Side-chain swaps in a minibinder for a phage tail tube protein

The target, a phage tail tube protein from Ornithinimicrobium or possibly one domain of it, has the sequence MSITATEAVFNSSYRLDVSDDDGTTWTPIAGLNSFSPTTATTTADNSDFNSGQYGSDVPTQKKVAVTATVIRRHDGTAYDAGQELVRVSAEDGSLLRYRWYDSGFVGGESKEADAYAQWAPQGGNQTTLQNINITLNVQGKPESVAHPDAP

The starting design is a 94-residue minibinder: SLDNYSDEEILIYLVFALEDILYYHPDVLKGIKKEDFKEFLSKKNKKISIKDVRDFLKKFSEEDRYKIVKIALKKAFGIDDEEEVKEFLDSLLN

Predicted structure:
Amino acid sequence: MSITATEAVFNSSYRLDVSDDDGTTWTPIAGLNSFSPTTATTTADNSDFNSGQYGSDVPTQKKVAVTATVIRRHDGTAYDAGQELVRVSAEDGSLLRYRWYDSGFVGGESKEADAYAQWAPQGGNQTTLQNINITLNVQGKPESVAHPDAP
Amino acid sequence: SLDNYSDEEILIYLVFALEDILYYHPDVLKGIKKEDFKEFLSKKNKKISIKDVRDFLKKFSEEDRYKIVKIALKKAFGIDDEEEVKEFLDSLLN
């Protein structure tokens, strides 16, 4: 079979790794198709809150949700180890450590955080790519860390 | 068999298989510059064409291209028949 002139569009150069030993050992999560680190700010009505009597919507906390889409990967015998760590942690509600970095260049974003995961298959396809939506509900503030590809 | 996949799907799966080789098959990359793999994969934030894959593969010896594509086809599609691998590699390079 011959592949003719064609193109594929990719949505992220990010890498996402998971650790079940608090960042000592990192397992890559294969098949990462898209990645979006999103910071959501929760705002409270502060009319009763402010000791200075200011009426404003001051951010009261920041939540970080990392969303990613992976293509389900296996080697014919076992599913990808990184994907399995995420899937199992989502099922049992355990907290794992994650790192994400922009592998497009060594000066790219590089972050680390603990998170609870959600694992959501996008519905069955008997003959083509199976996409999985991963949501990481980050606990606390992500830490800036040295980029894994830096010399 | 690749008959159940569009050309775009084949290219997508091939690029992800190349990524898997970088992370899970370091022995295949022994004596091969990992920087060429990382540079190619960094383009995943945009369009990747069949020409980009061809140009990437042409950075390696004929023997190394075959090894890379053989493992990629096994990881992506479960293909390990030597004739199919050779035919696919020929189609990539032409």

The binder lays its first helix across target F10, I71 and L129, reaching toward R15 and R73. A binder loop and short strand, K44 to I48, pair backbone to backbone with the target from A8 to S12. All structures and binding effects here come from calculation, not experiment. Each trial alters the best binder so far, called the parent, and is compared with it.

The first trial swaps F to Y at position 16 and N to D at position 45. The helical F16 nestles among target F10, G31, L32, N33 and I71, while N45, in the loop, touches target S12 and S13. The pair is predicted to weaken binding, and no reliable pose emerges. Burying a hydroxyl may be costly, though the new charge could also contribute.

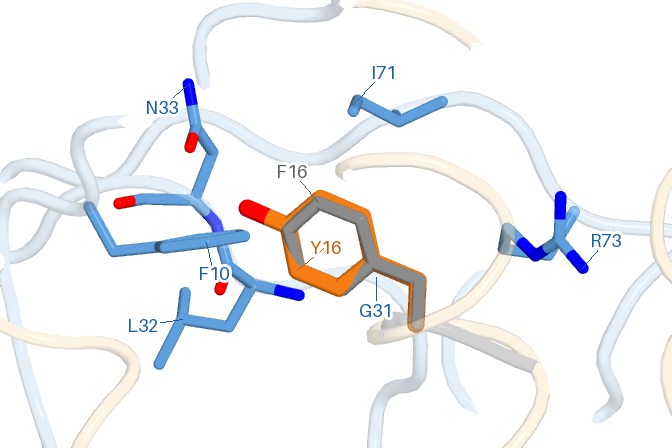
F to Y at 16, overlaid on the parent pose near target F10, L32 and I71, with the old side chain gray, the new orange and target residues blue. Here and below, any dashes link polar atoms that lie close in one sampled model; the text goes by what most predictions agree on, which may be fewer bonds.

Trial 2 swaps D to T at position 7 and S to Y at position 49. D7 rests against target I3 and hydrogen-bonds to T4; S49 only grazes target T6 and E7. This variant is predicted to bind more weakly. Its placement is uncertain, but threonine may not reproduce aspartate's hydrogen bonds.

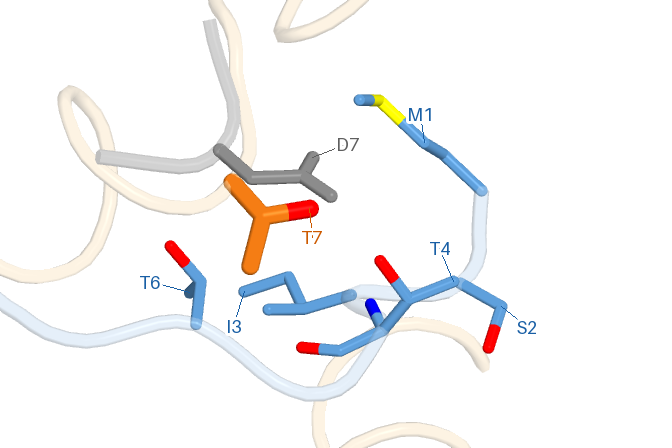
D to T at 7, overlaid on the parent pose near target I3 and T4.

Trial 3 combines D to F at position 7, beside target I3 and T4, with V to T at position 15, against target F10. The model finds binding less likely and settles on no pose. Plausibly each swap mismatches its surroundings, one removing a hydrogen-bonding group and the other putting a hydroxyl against a ring.

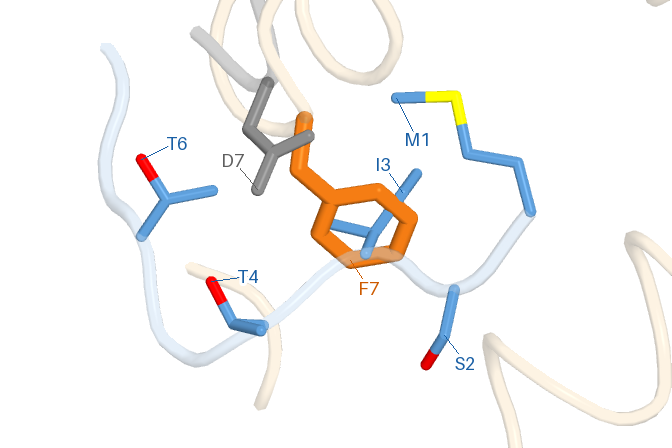
D to F at 7, overlaid on the parent pose near target I3 and T4.

Trial 4 changes the loop, with K to H at position 44 and K to R at position 46. K44 lies against target F10 and hydrogen-bonds to the backbone of N11, S12 and L32; K46 pairs with the F10 backbone. The swaps are predicted to diminish binding. No dependable structure results, though histidine may lack the reach of K44.

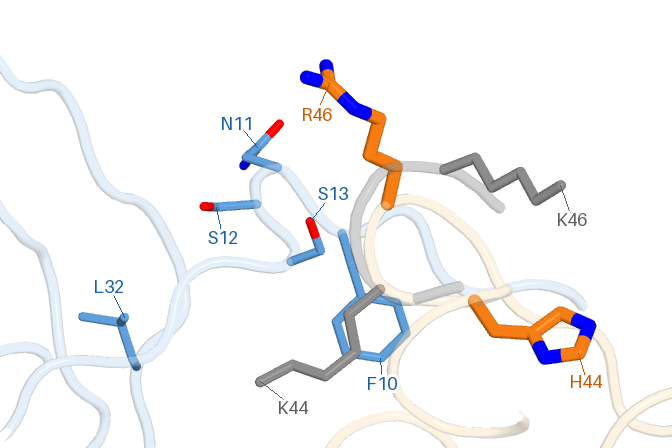
K to H at 44 and K to R at 46, overlaid on the parent pose near target F10, S12 and L32.

Trial 5 makes a single swap, Y to E at position 24, where the helical tyrosine hydrogen-bonds to target D80 and the backbone of P28. Weaker binding is predicted, with no clear pose. In this parent, giving up those bonds and placing an acid near D80 probably goes uncompensated.

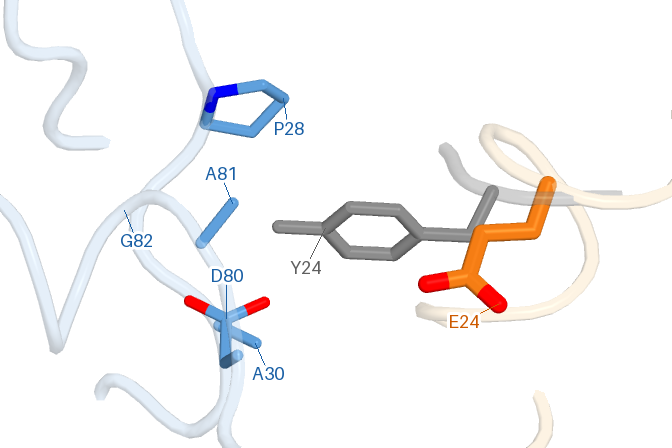
Y to E at 24, overlaid on the parent pose near target P28 and D80.

Trial 6 swaps Y to W at position 23, which leans on target R15, and Y to I at position 66, which has no lasting target contact. By the model, this design is less likely to bind. Its pose is unresolved, leaving open whether the larger ring fits poorly or the binder's own fold suffers.

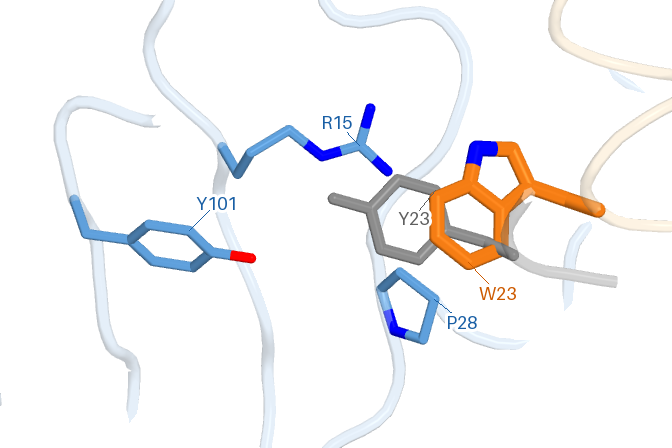
Y to W at 23, with target R15, P28 and Y101.

Trial 7 pairs F to Y at position 16, among target F10, L32 and I71, with I to L at position 50, which touches target I3 and pairs with the T6 backbone. The combination is predicted to weaken binding and cannot be placed reliably. Suspicion falls again on the hydroxyl, although leucine's different branching could matter.

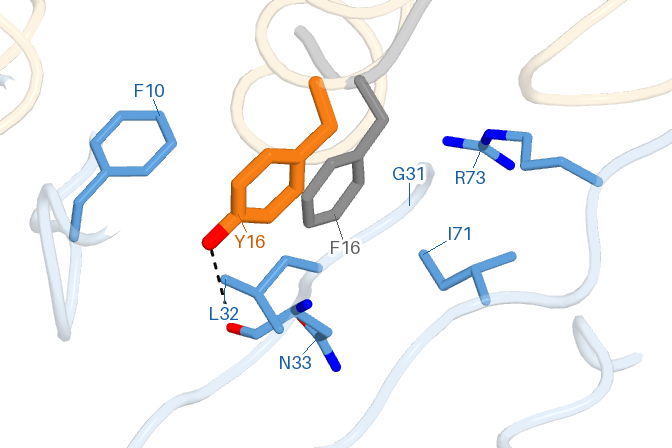
F to Y at 16, with target F10, L32 and I71.

Trial 8 swaps K to D at position 44, against target F10 and the L32 backbone, and F to S at position 88, against target I3. Predicted binding diminishes, without a trustworthy pose. A short acid probably cannot replace lysine's reach and hydrogen-bond donation, and serine offers little nonpolar surface.

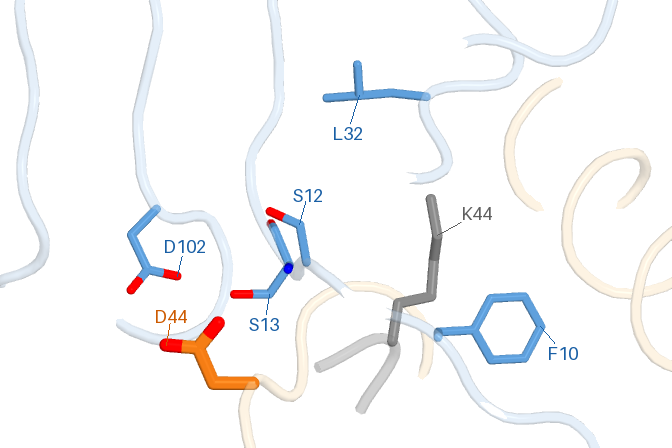
K to D at 44, overlaid on the parent pose near target F10, L32 and D102.

Trial 9 introduces S to N at position 42, which touches target G104, and N to Y at position 45, beside target S12 and S13. The variant is predicted to bind more weakly. No firm pose is available, so crowding by the larger side chains is only a possibility.

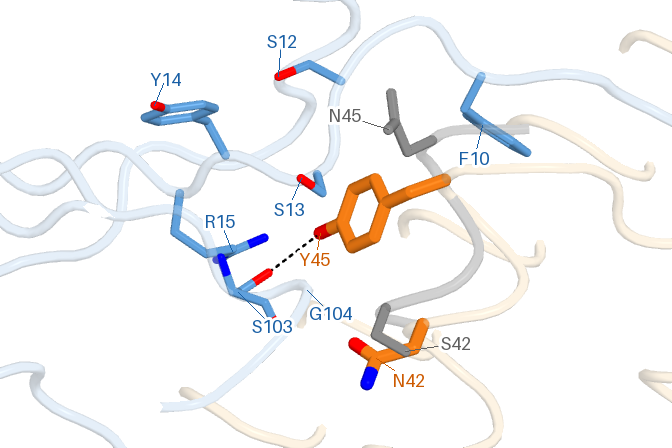
S to N at 42 and N to Y at 45, with target S12, S13 and G104.

Trial 10 joins F to Y at position 16, beside target F10 and I71, to A to L at position 17, which just brushes target R73. Binding becomes less likely by the model, and the placement is doubtful. Tyrosine at 16 has now accompanied a setback with each companion swap, which suggests an unwelcome hydroxyl without isolating it.

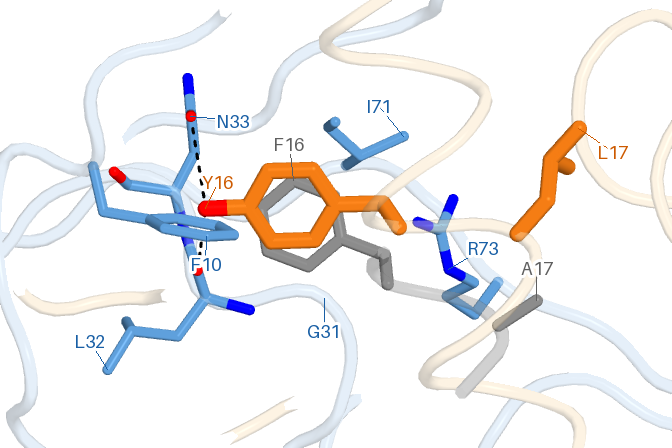
F to Y at 16 and A to L at 17, with target F10, I71 and R73.

Trial 11 swaps D to E at position 20 and I to L at position 48. D20 forms a salt bridge with target R73, while I48 packs against target F10 and pairs with the A8 backbone. Together they are predicted to strengthen binding, and both enter the new parent. E20 keeps the bridge and also reaches target A30; L48 retains the old contacts. Binder Y5 and Y13 gain contact with target T128, while binder D7 loses its bonds to T4. The longer acid may fit better, but the credit cannot be divided.

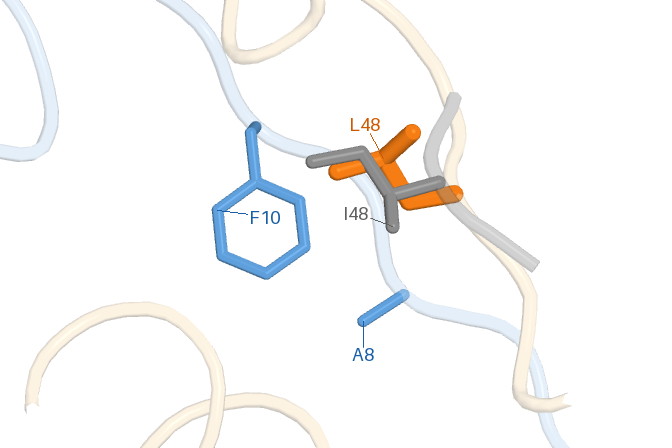
I to L at 48, with target A8 and F10.

Trial 12 swaps L to F at position 2, touching target M1, and E to Q at position 20, bridged to target R73. This is predicted to diminish binding sharply, and no convincing pose remains. Neutral glutamine cannot form the salt bridge, a likely cost, though the new ring may share responsibility.

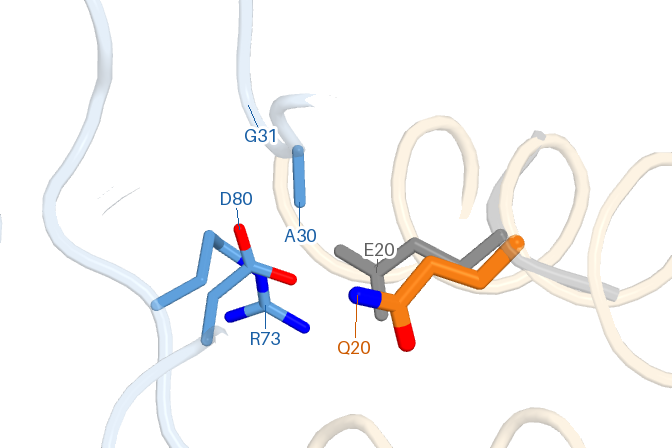
E to Q at 20, overlaid on the parent pose near target A30 and R73.

Trial 13 makes the swaps E to D at position 8, against target A8, and N to T at position 45, against target S12. The result is much less likely to bind, by the model, and lacks a settled pose. Aspartate may destabilize the helix, or branched threonine may strain the loop.

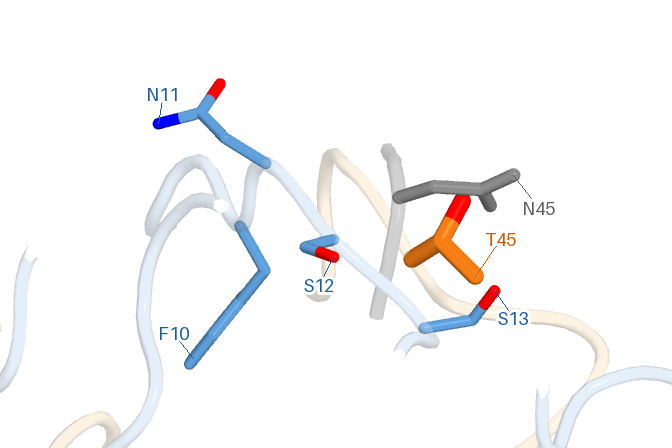
N to T at 45, overlaid on the parent pose near target S12 and S13.

Trial 14 combines Y to E at position 24 with I to Y at position 50. Y24 touches and hydrogen-bonds to target P28, A30 and D80; I50 meets target I3 and the T6 backbone. This design is predicted to bind more tightly and becomes the parent. Y50 keeps those contacts and adds packing against T6, whereas E24 packs only against P28 and sits near the like-charged D80. Since E24 alone was unfavorable earlier, Y50 is the likelier contributor, but the parent has also changed.

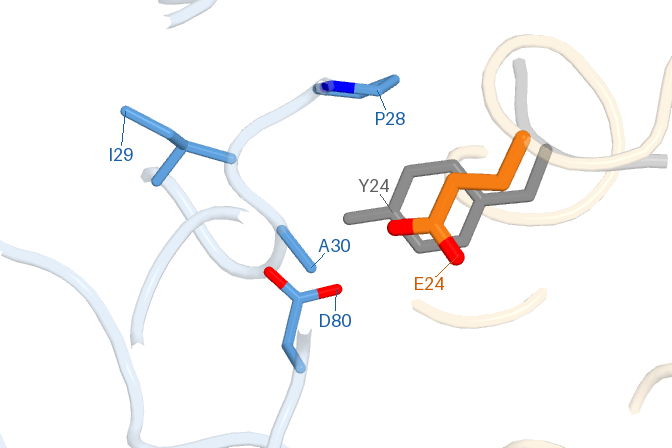
Y to E at 24, with target P28, A30 and D80.

Trial 15 swaps Y to L at position 13, where the helix meets target L129. This alone is predicted to boost binding greatly, and it is carried forward. L13 still touches L129, binder E9 regains a hydrogen bond to target T128, and binder K75 loses a backbone hydrogen bond to target R73. A smaller nonpolar side chain may let the helix seat better, though the contacts hardly explain so large a gain.

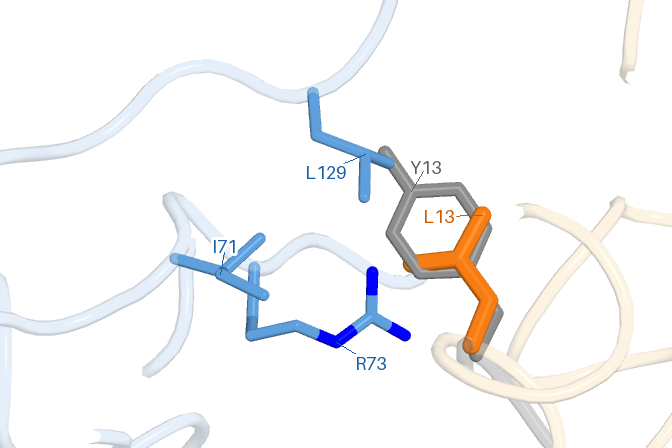
Y to L at 13, with target I71, R73 and L129.

Trial 16 swaps V to N at position 28, which makes no steady target contact, and K to M at position 75, which skims target R73, H74 and D75. Much weaker binding is predicted. The swapped positions remain peripheral, yet binder E8, I12 and Y23 lose contact with target A8, F10 and P28, respectively, suggesting an indirect shift of the first helix.

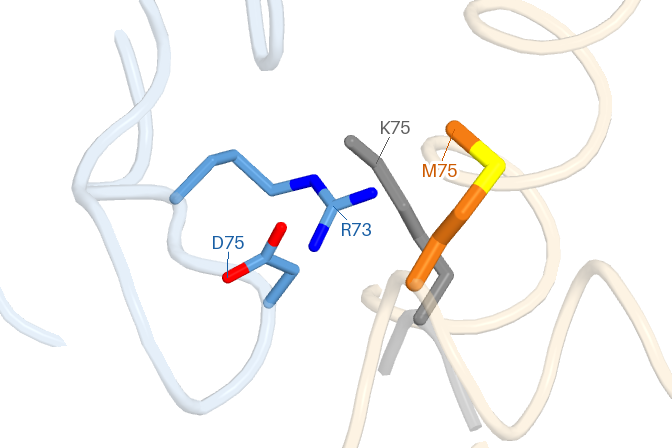
K to M at 75, with target R73 and D75.

Trial 17 pairs Y to F at position 5, against target T128, with K to M at position 75, near target D75. The swaps are predicted to weaken binding severely, leaving the pose undetermined. The recurring methionine is suspect, but the missing hydroxyl cannot be excluded.

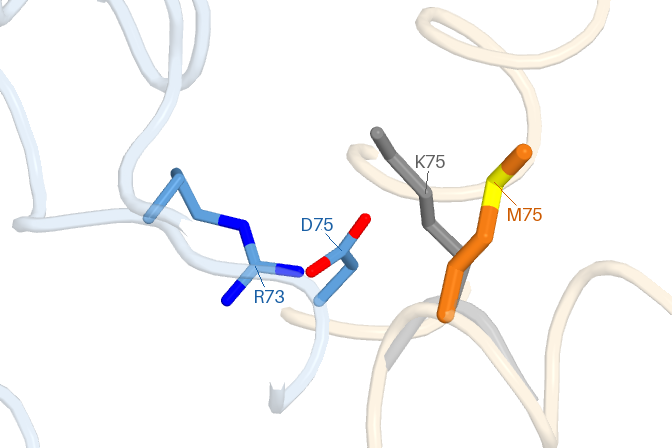
K to M at 75, overlaid on the parent pose near target R73 and D75.

Trial 18 makes only the swap K to M at position 75, at the fringe of target R73, H74 and D75. Binding is far less likely by the model, with no reliable pose. This swap therefore suffices for a large predicted loss. Lysine's faint contacts do not explain it; its charge may attract target D75 or support the binder's fold.

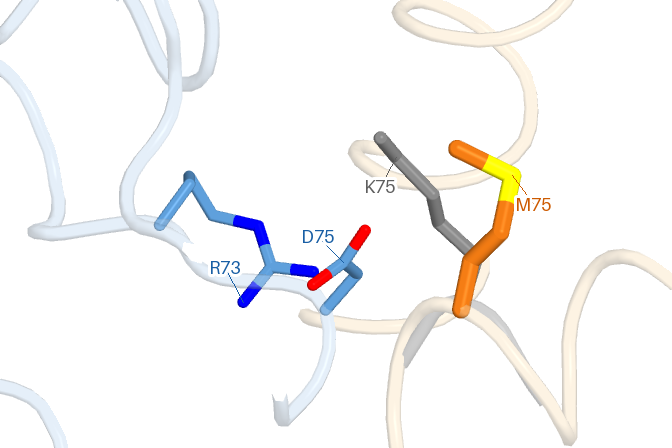
K to M at 75 alone, overlaid on the parent pose near target R73 and D75.

The best design comes from trial 15 and carries L13, E20, E24, L48 and Y50. It is predicted to bind far more tightly than the start, with a confidently modelled interface: SLDNYSDEEILILLVFALEEILYEHPDVLKGIKKEDFKEFLSKKNKKLSYKDVRDFLKKFSEEDRYKIVKIALKKAFGIDDEEEVKEFLDSLLN

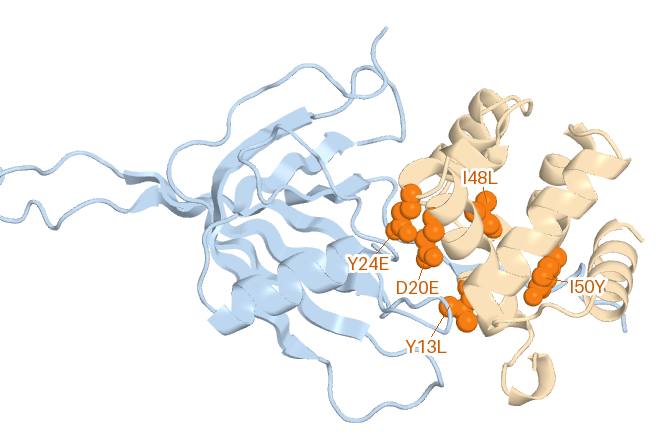
The final complex, with the target pale blue, the binder pale orange and side chains changed from the start as orange spheres.

For this target, the predictions favor a nonpolar core, with binder I12, V15, F16 and L48 around target F10, and leucine rather than tyrosine at 13 against target L129. Alongside it, binder K44, K46, L48 and Y50 pair with the target backbone, with a long lysine at 44 and an aromatic ring at 50 in the best design. Complementary charges border this core: binder E19 and E20 meet target R15 and R73, and binder K38 and K47 meet target D149 and E7. Binder E24 is tolerated without evidence that it helps.

The clearest swap to avoid, by the predictions, is methionine in place of lysine at 75. Tyrosine at 16, neutralizing 20 and replacing K44 or N45 also look unfavorable, although each was tried only alongside another swap.